A tyrosine on a beta strand, just ahead of a short polar loop, sits in the middle of this site on large ribosomal subunit protein bL25 from Gemmatimonadota. The design facing it was a helical minibinder of 71 residues. All structures, and every call on whether a swap raised, lowered or preserved binding, were computed rather than measured.

Target: MAASPTLKASLRQSAGKGTARKLRAAGQVPAVLYGRSEKPRPLAVNAHELGLLIAAVNVENTLVRLDIDGERPQDVLLREVQMHPYKPEALHVDFFHVHAGETLHVKIPVRLVGTPVGVHTDGGILDQVLYDLEVECLPGNIPDGVEIDVSNLVLGESVRVGDVPAREGVKFLQDGELPIASVVGSARGESEAADTEEAETEPEVLRARKGDED

Starting binder: PSPDEIVYRMDTDELVELYLELERLKKEDPEELAKYYREFLRGMREHPEYISPRTEYMKDVMRDLLREAAQ

In silico complex, binder last:
Amino acid sequence: MAASPTLKASLRQSAGKGTARKLRAAGQVPAVLYGRSEKPRPLAVNAHELGLLIAAVNVENTLVRLDIDGERPQDVLLREVQMHPYKPEALHVDFFHVHAGETLHVKIPVRLVGTPVGVHTDGGILDQVLYDLEVECLPGNIPDGVEIDVSNLVLGESVRVGDVPAREGVKFLQDGELPIASVVGSARGESEAADTEEAETEPEVLRARKGDED
Amino acid sequence: PSPDEIVYRMDTDELVELYLELERLKKEDPEELAKYYREFLRGMREHPEYISPRTEYMKDVMRDLLREAAQ
């Protein structure tokens, strides 16, 4: 696996009102580093470097090596990134200090693979309800994601959190009965089709794999 | 606004300032810290939408500060 990405940060004084705007005007993003109950440490990070990091990895499940001037690098997660509503720029970042030997909670992406029998044979619609799963694991065991083969789903069936194969060192936190994805009937009309189109990342596969003309 | 909503919406500098104030309360008025913590816990029970990494962090901070004050 690739090494953890590095992000440089500098210590800053917490200086009251207006400081965040000055930092952002200077190309920096205000940040804070804390742990489970540790004293928070105000930091600043370069906005461009942070933007590159966010674009390159899924920050919700990627450990980052935080290089604070004058200190040994630390392993952190980006626990909270507030993004500008309509620009690709971060307004502030919370870093969470990760301790080896302590479990942590992360969200990992769900990828559905395969085309359900209920879709290509019975004309159903694949409806994905959960796009992420919450897990508890040690920092060394954080998964990149989980792939779920939905090829065998027939019309009216669901895959649920409890159906996800167990992984060593990973505990799924959500209720095992919670559905991840379902195949629903297309005979019930356009509202169901519209809902499932947004859930499928490959709408041409579901709807336009020559289904109209074949 | 309840204390859990306030923490949920804080920026990074406000979070640091709150921590320092809670640390001061631990030393100077631990009963007020305990009152604030109880209000915070009630808020989190009543408003699940304000449960976040930041509000969970502050919950742990207040609990640990109160334990230290009792020593």

The starting binder, which served as the first lead, met the target with its second helix (including positions 12 to 20) and its fourth (including 53 to 64).

The first step, aspartate 13 to glutamate, leucine 15 to isoleucine and valine 61 to tyrosine, gave a variant predicted to bind far less strongly. Asp13 had formed a salt bridge with target Arg12, while Leu15 and Val61 had rested against target Tyr34 and Ser37, respectively. The variant could not be placed reliably, and no single swap could be blamed.

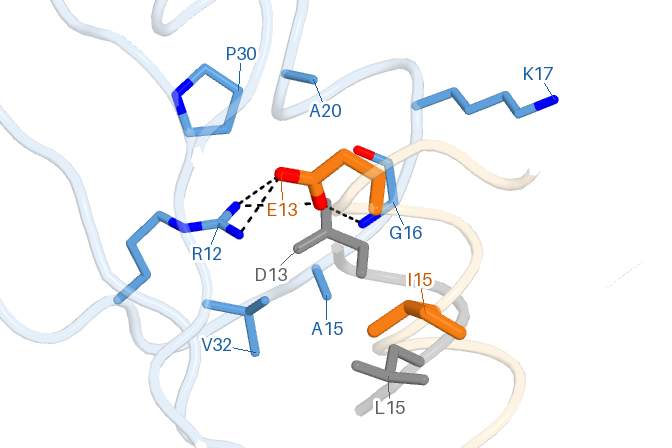
Aspartate 13 to glutamate and leucine 15 to isoleucine, with old side chains gray, new ones orange, and target residues including Arg12 and Val32 blue. Here and below, any dashes link polar atoms that lie close in one sampled model; the text goes by what most predictions agree on, which may be fewer bonds.

Tyrosine 19 to leucine was expected to weaken the complex greatly. The ring had lain against target Lys39 and Pro40, and without it no dependable binding mode emerged. Aromatic rings stack well on proline, which leucine may have been unable to imitate.

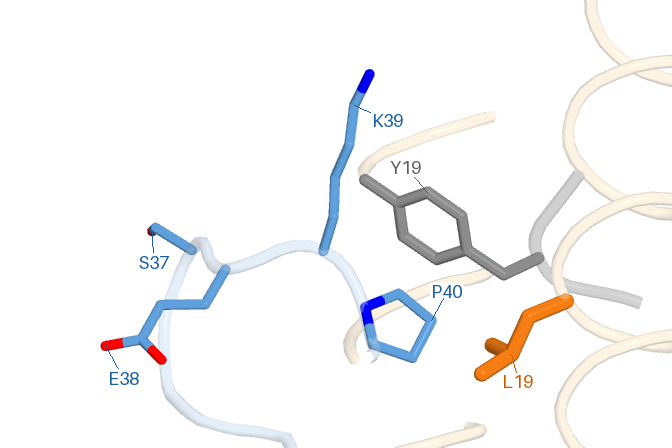
Tyrosine 19 to leucine, beside target Lys39 and Pro40.

With aspartate 13 to serine, arginine 54 to serine and valine 61 to phenylalanine, the modelled interaction was heavily disfavoured. This step removed the salt bridges to target Arg12 and Asp94 and enlarged the side chain facing target Ser37. The binder's placement became uncertain, and any of the three could have contributed.

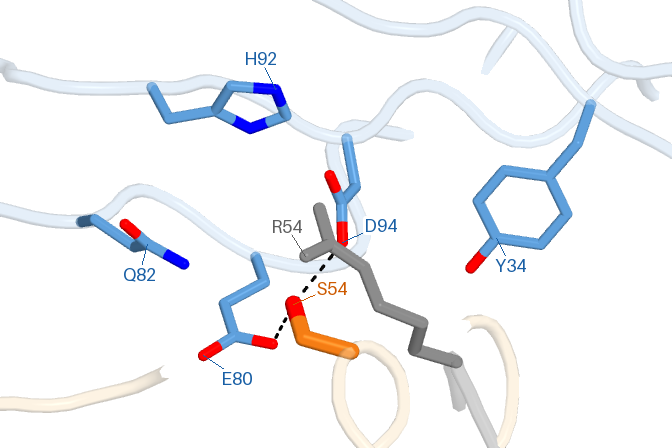
Arginine 54 to serine, near target His92 and Asp94.

After threonine 12 to glutamate, valine 16 to tryptophan and tyrosine 57 to tryptophan, binding was expected to fall far below the current lead's. Thr12 had nestled against target Ala31, Val32 and His92, and Val16 against target Pro40 and Pro42. Tyr57 had run along target Tyr34 to Ser37 and hydrogen-bonded to the Glu38 backbone. No convincing complex formed, perhaps because larger side chains crowded these spots.

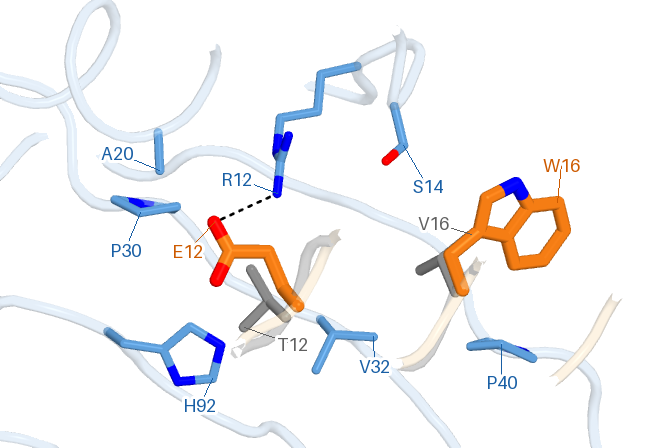
Threonine 12 to glutamate and valine 16 to tryptophan, near target Val32, Pro40 and His92.

Predicted binding after valine 16 to methionine, tyrosine 57 to tryptophan and aspartate 60 to glutamine was worse than the current lead's. The old residues had covered the target's two prolines and polar loop, with Asp60 against target Arg36. Tryptophan lacks tyrosine's hydroxyl, which may have cost the backbone hydrogen bond, but the structure was too uncertain to tell.

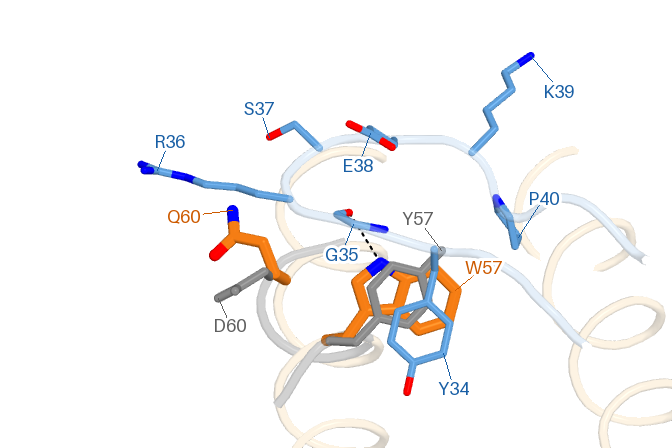
Tyrosine 57 to tryptophan and aspartate 60 to glutamine, along target Tyr34 to Pro40.

The aspartate 13 to asparagine variant was predicted to bind about as strongly as the current lead, which stayed in place. The salt bridge with target Arg12 became a hydrogen bond, suggesting that a neutral partner of similar shape was enough.

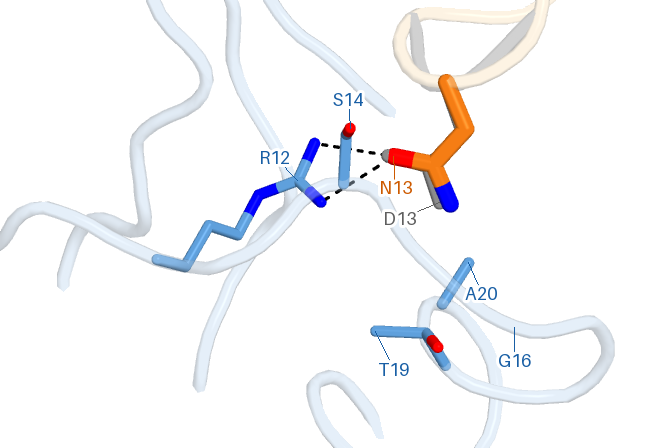
Aspartate 13 to asparagine, beside target Arg12.

Together, threonine 12 to isoleucine, aspartate 13 to phenylalanine and tyrosine 19 to methionine were expected to weaken the complex severely. Target Arg12 lost both polar partners, Thr12 and Asp13, and target Pro40 lost its neighbouring ring. Either loss might have mattered, but there was no trustworthy arrangement to inspect.

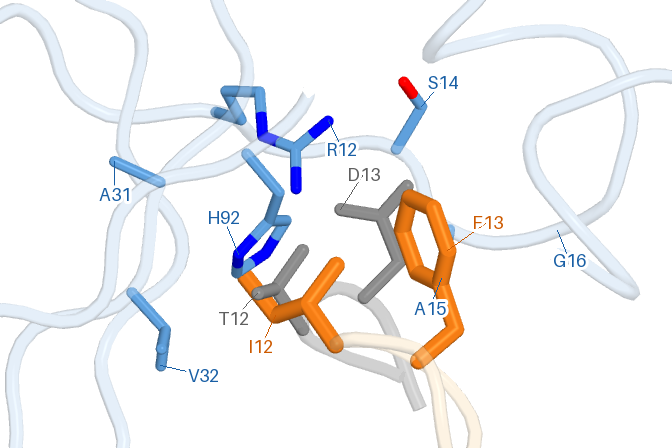
Threonine 12 to isoleucine and aspartate 13 to phenylalanine, near target Arg12, Val32 and His92.

With arginine 54 to tyrosine alone, the computed interaction was strongly disfavoured. The binder no longer settled into a clear position. Tyrosine cannot replace a salt bridge to target Asp94, so that charge pair was probably an anchor.

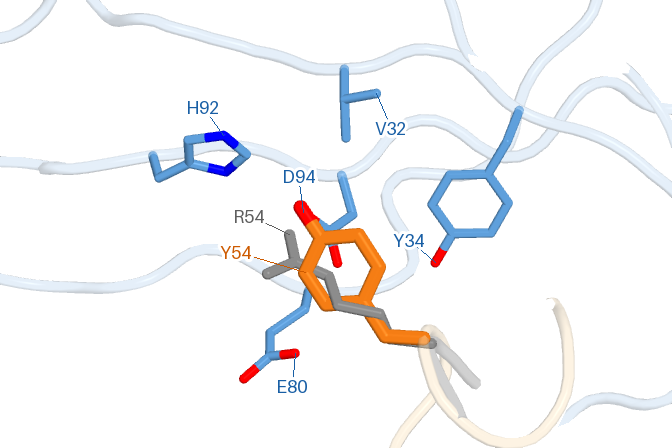
Arginine 54 to tyrosine, near target Tyr34 and Asp94.

After leucine 20 to glutamine, binding was expected to stay about level, and the swap was not kept. Leucine had only grazed target Lys39, and glutamine made no lasting contact. Binder Arg54 gained a hydrogen bond to target His92 and packing against Asp94, with no evident benefit.

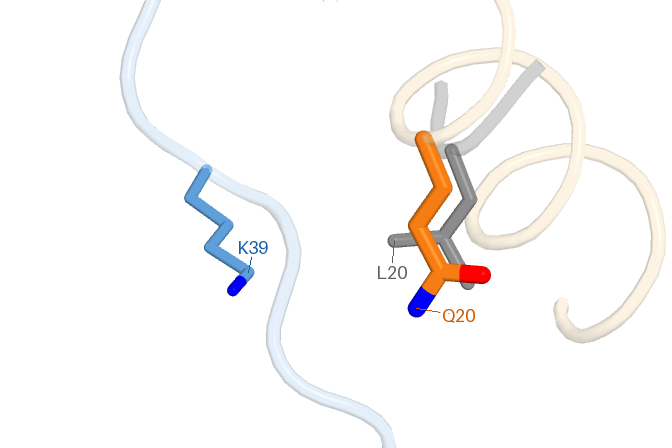
Leucine 20 to glutamine, near target Lys39.

Modelled binding after threonine 12 to tryptophan, tyrosine 19 to leucine and aspartate 60 to tryptophan was far worse than the current lead's. Bulky rings replaced small residues facing the target's strands and Arg36, and no reliable fit was found. The swap at 19 had already been very costly alone, so the tryptophans could not be judged separately.

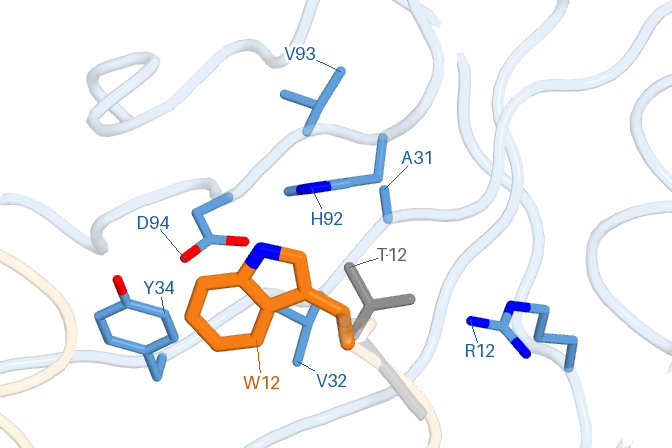
Threonine 12 to tryptophan, with the variant laid onto the earlier design's pose, near target Ala31, Val32 and His92.

The threonine 12 to proline variant was predicted to bind more strongly and became the current lead. Proline gave up the hydrogen bond to target Arg12, kept contact with Ala31, Val32 and His92, and added Pro30. Its compact, nonpolar ring probably suited this patch of strands. Elsewhere, binder Asp60 gained a backbone hydrogen bond to target Ser37, while it and Tyr57 came away from target Arg36.

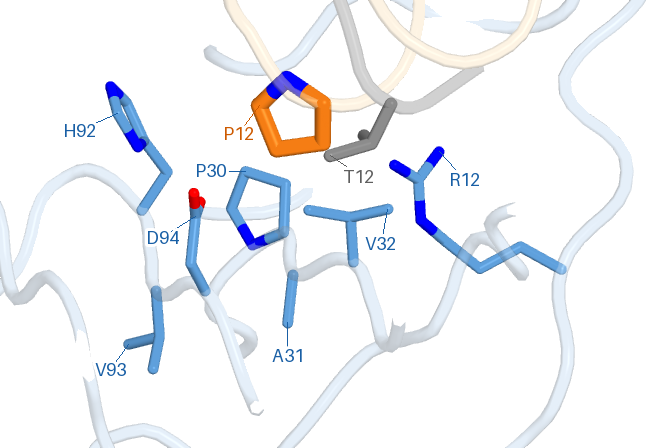
Threonine 12 to proline, against target Pro30, Ala31, Val32 and His92.

On that background, tyrosine 19 to methionine was expected to weaken the complex. Methionine still reached target Pro40 but lost Lys39, and binder positions 57, 60 and 61 all lost contacts with target Ser37. The ring may therefore have helped seat the neighbouring helix too.

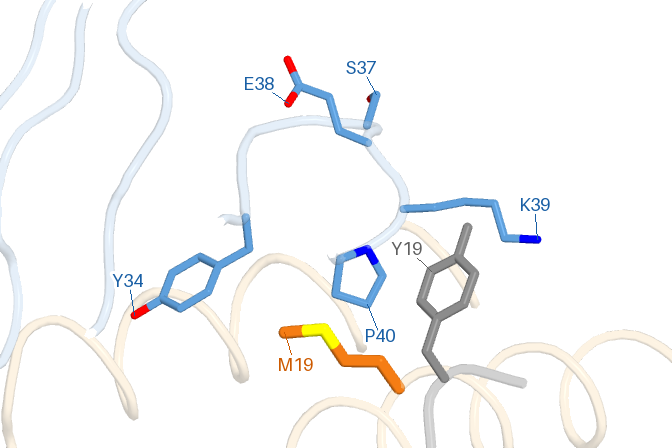
Tyrosine 19 to methionine, near target Ser37, Lys39 and Pro40.

With glutamate 39 to alanine, the predicted interaction was essentially unaffected, and the current lead stood. This position, on the binder's third helix, had no consistent contact with the target before or after.

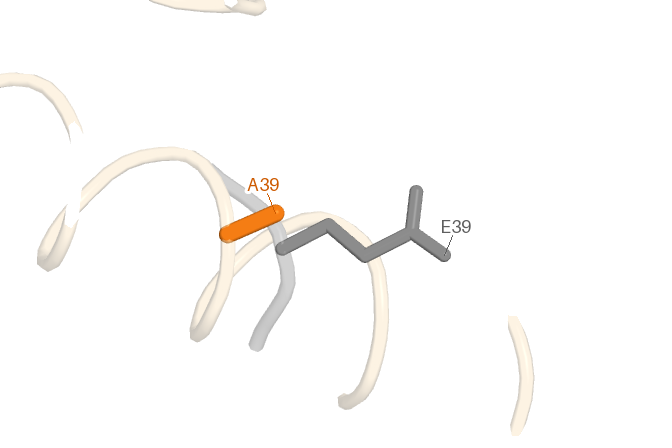
Binder glutamate 39 to alanine, with no target residue close enough to draw.

After valine 16 to serine, binding was expected to decrease. Valine had fitted against target Pro40 and Pro42, which the smaller, polar serine only brushed, so lost nonpolar packing was the likely cause. Binder Pro12 also lost target Val32 and binder Asp60 its bond to target Ser37, although Tyr57 regained target Arg36.

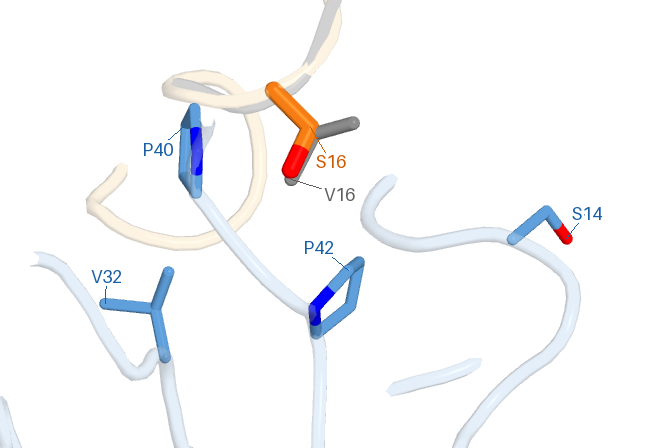
Valine 16 to serine, beside target Pro40 and Pro42.

Computed binding after arginine 54 to isoleucine, lysine 59 to serine and aspartate 64 to leucine was far worse than the current lead's. Position 54 traded its salt bridge with target Asp94 for contact with target Tyr34, and binder Leu15 shifted from that tyrosine to target Pro40. Position 64 lost its hydrogen bond to target Ser37, while 59 stayed out of contact. The lost salt bridge was the main suspect, given the earlier single swap at 54.

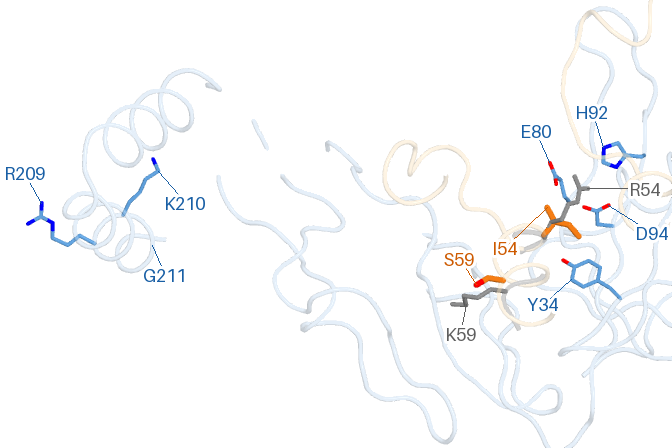
Arginine 54 to isoleucine and lysine 59 to serine, with target residues including Tyr34 and Asp94.

The variant with proline 53 to alanine, aspartate 60 to asparagine and aspartate 64 to glutamate was predicted to bind more strongly, and all three swaps joined the current lead. Ala53 kept target Arg79 but lost Glu80, and Glu64 let go of target Ser37. Asn60 lay against target Arg36 and hydrogen-bonded to its backbone, and binder Tyr57 regained that arginine. Asparagine's amide can donate a hydrogen bond where aspartate cannot, a plausible source of the gain, though no variant isolated it.

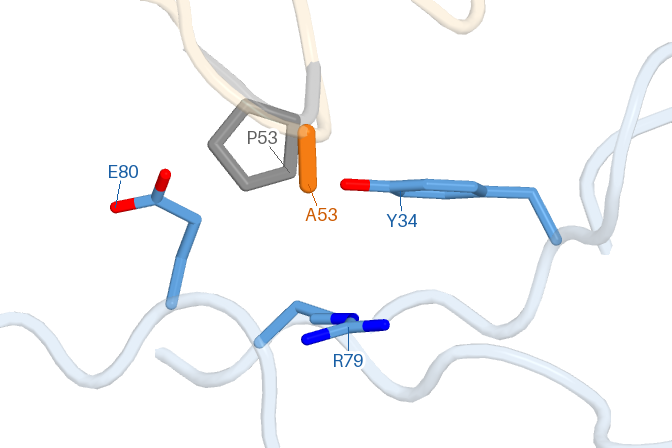
Proline 53 to alanine, near target Arg79 and Glu80.

Proline 12 to leucine was expected to weaken the complex greatly. Leucine touched the same four target residues, binder Tyr57 lost target Pro40, and binder Arg54 gained contacts with target His92 and Asp94. These changes did not explain so large a drop, though proline's compactness or rigidity may have mattered.

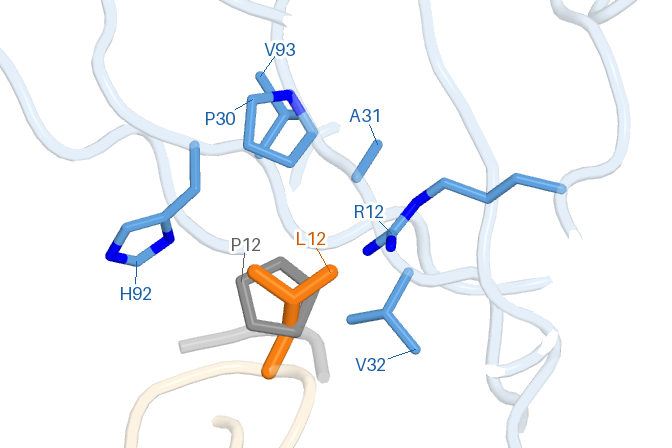
Proline 12 to leucine, against target Pro30, Ala31, Val32 and His92.

With methionine 10 to asparagine, leucine 15 to tryptophan and alanine 53 to valine, the modelled interaction was strongly disfavoured. Leu15 had sat against target Val32 and Tyr34, whereas tryptophan merely skimmed target Pro40. Position 10, in a binder loop, exchanged a faint touch on target His92 for one on Gln82, and Val53 added target Glu80. Binder Pro12 and Tyr57 lost target Ala31 and Pro40, respectively. An oversized residue at 15 could account for this, but it was not tested alone.

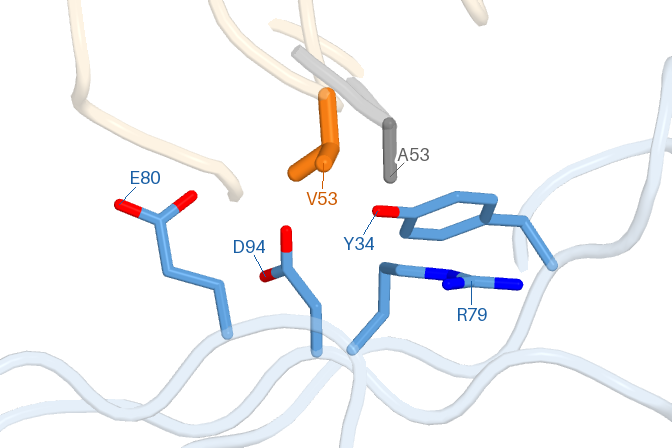
Alanine 53 to valine, near target Arg79 and Glu80.

The best design overall carried threonine 12 to proline, proline 53 to alanine, aspartate 60 to asparagine and aspartate 64 to glutamate. It was predicted to bind far better than the start, with a confidently modelled interface.

Final binder: PSPDEIVYRMDPDELVELYLELERLKKEDPEELAKYYREFLRGMREHPEYISARTEYMKNVMRELLREAAQ

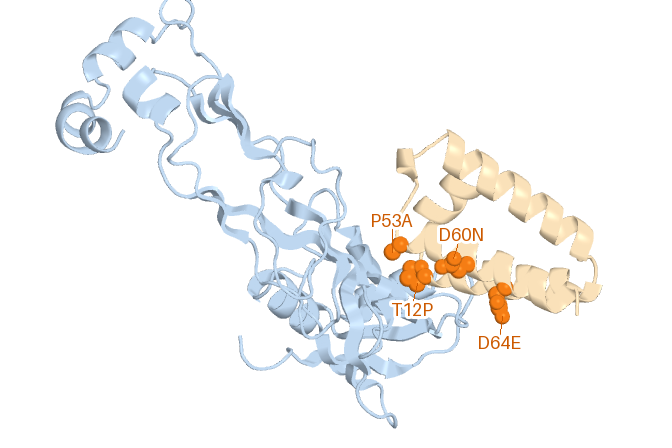
The whole final complex, with the target pale blue, the binder pale orange and side chains that differ from the start as orange spheres.

On the binder's second helix, the predictions favoured proline at 12 against the target's strands, and aspartate or asparagine at 13 for target Arg12. They also favoured valine at 16 on target Pro40 and Pro42, and tyrosine at 19 over target Lys39 and Pro40. Leucine at 15 covered target Val32 and Tyr34, though its replacements were only tried in combination.

On the fourth helix, they favoured arginine at 54 for target Asp94. On evidence from combined swaps, they also favoured tyrosine at 57 and asparagine at 60 bonding to the backbone of the target's loop, flanked by small residues at 53 and 61. The things to avoid were bulk at 12, a small polar residue at 16, and losing the ring at 19 or the charge at 54. Every step that introduced a new aromatic side chain also lowered predicted binding, whereas the swaps at peripheral binder positions 20 and 39 made little difference.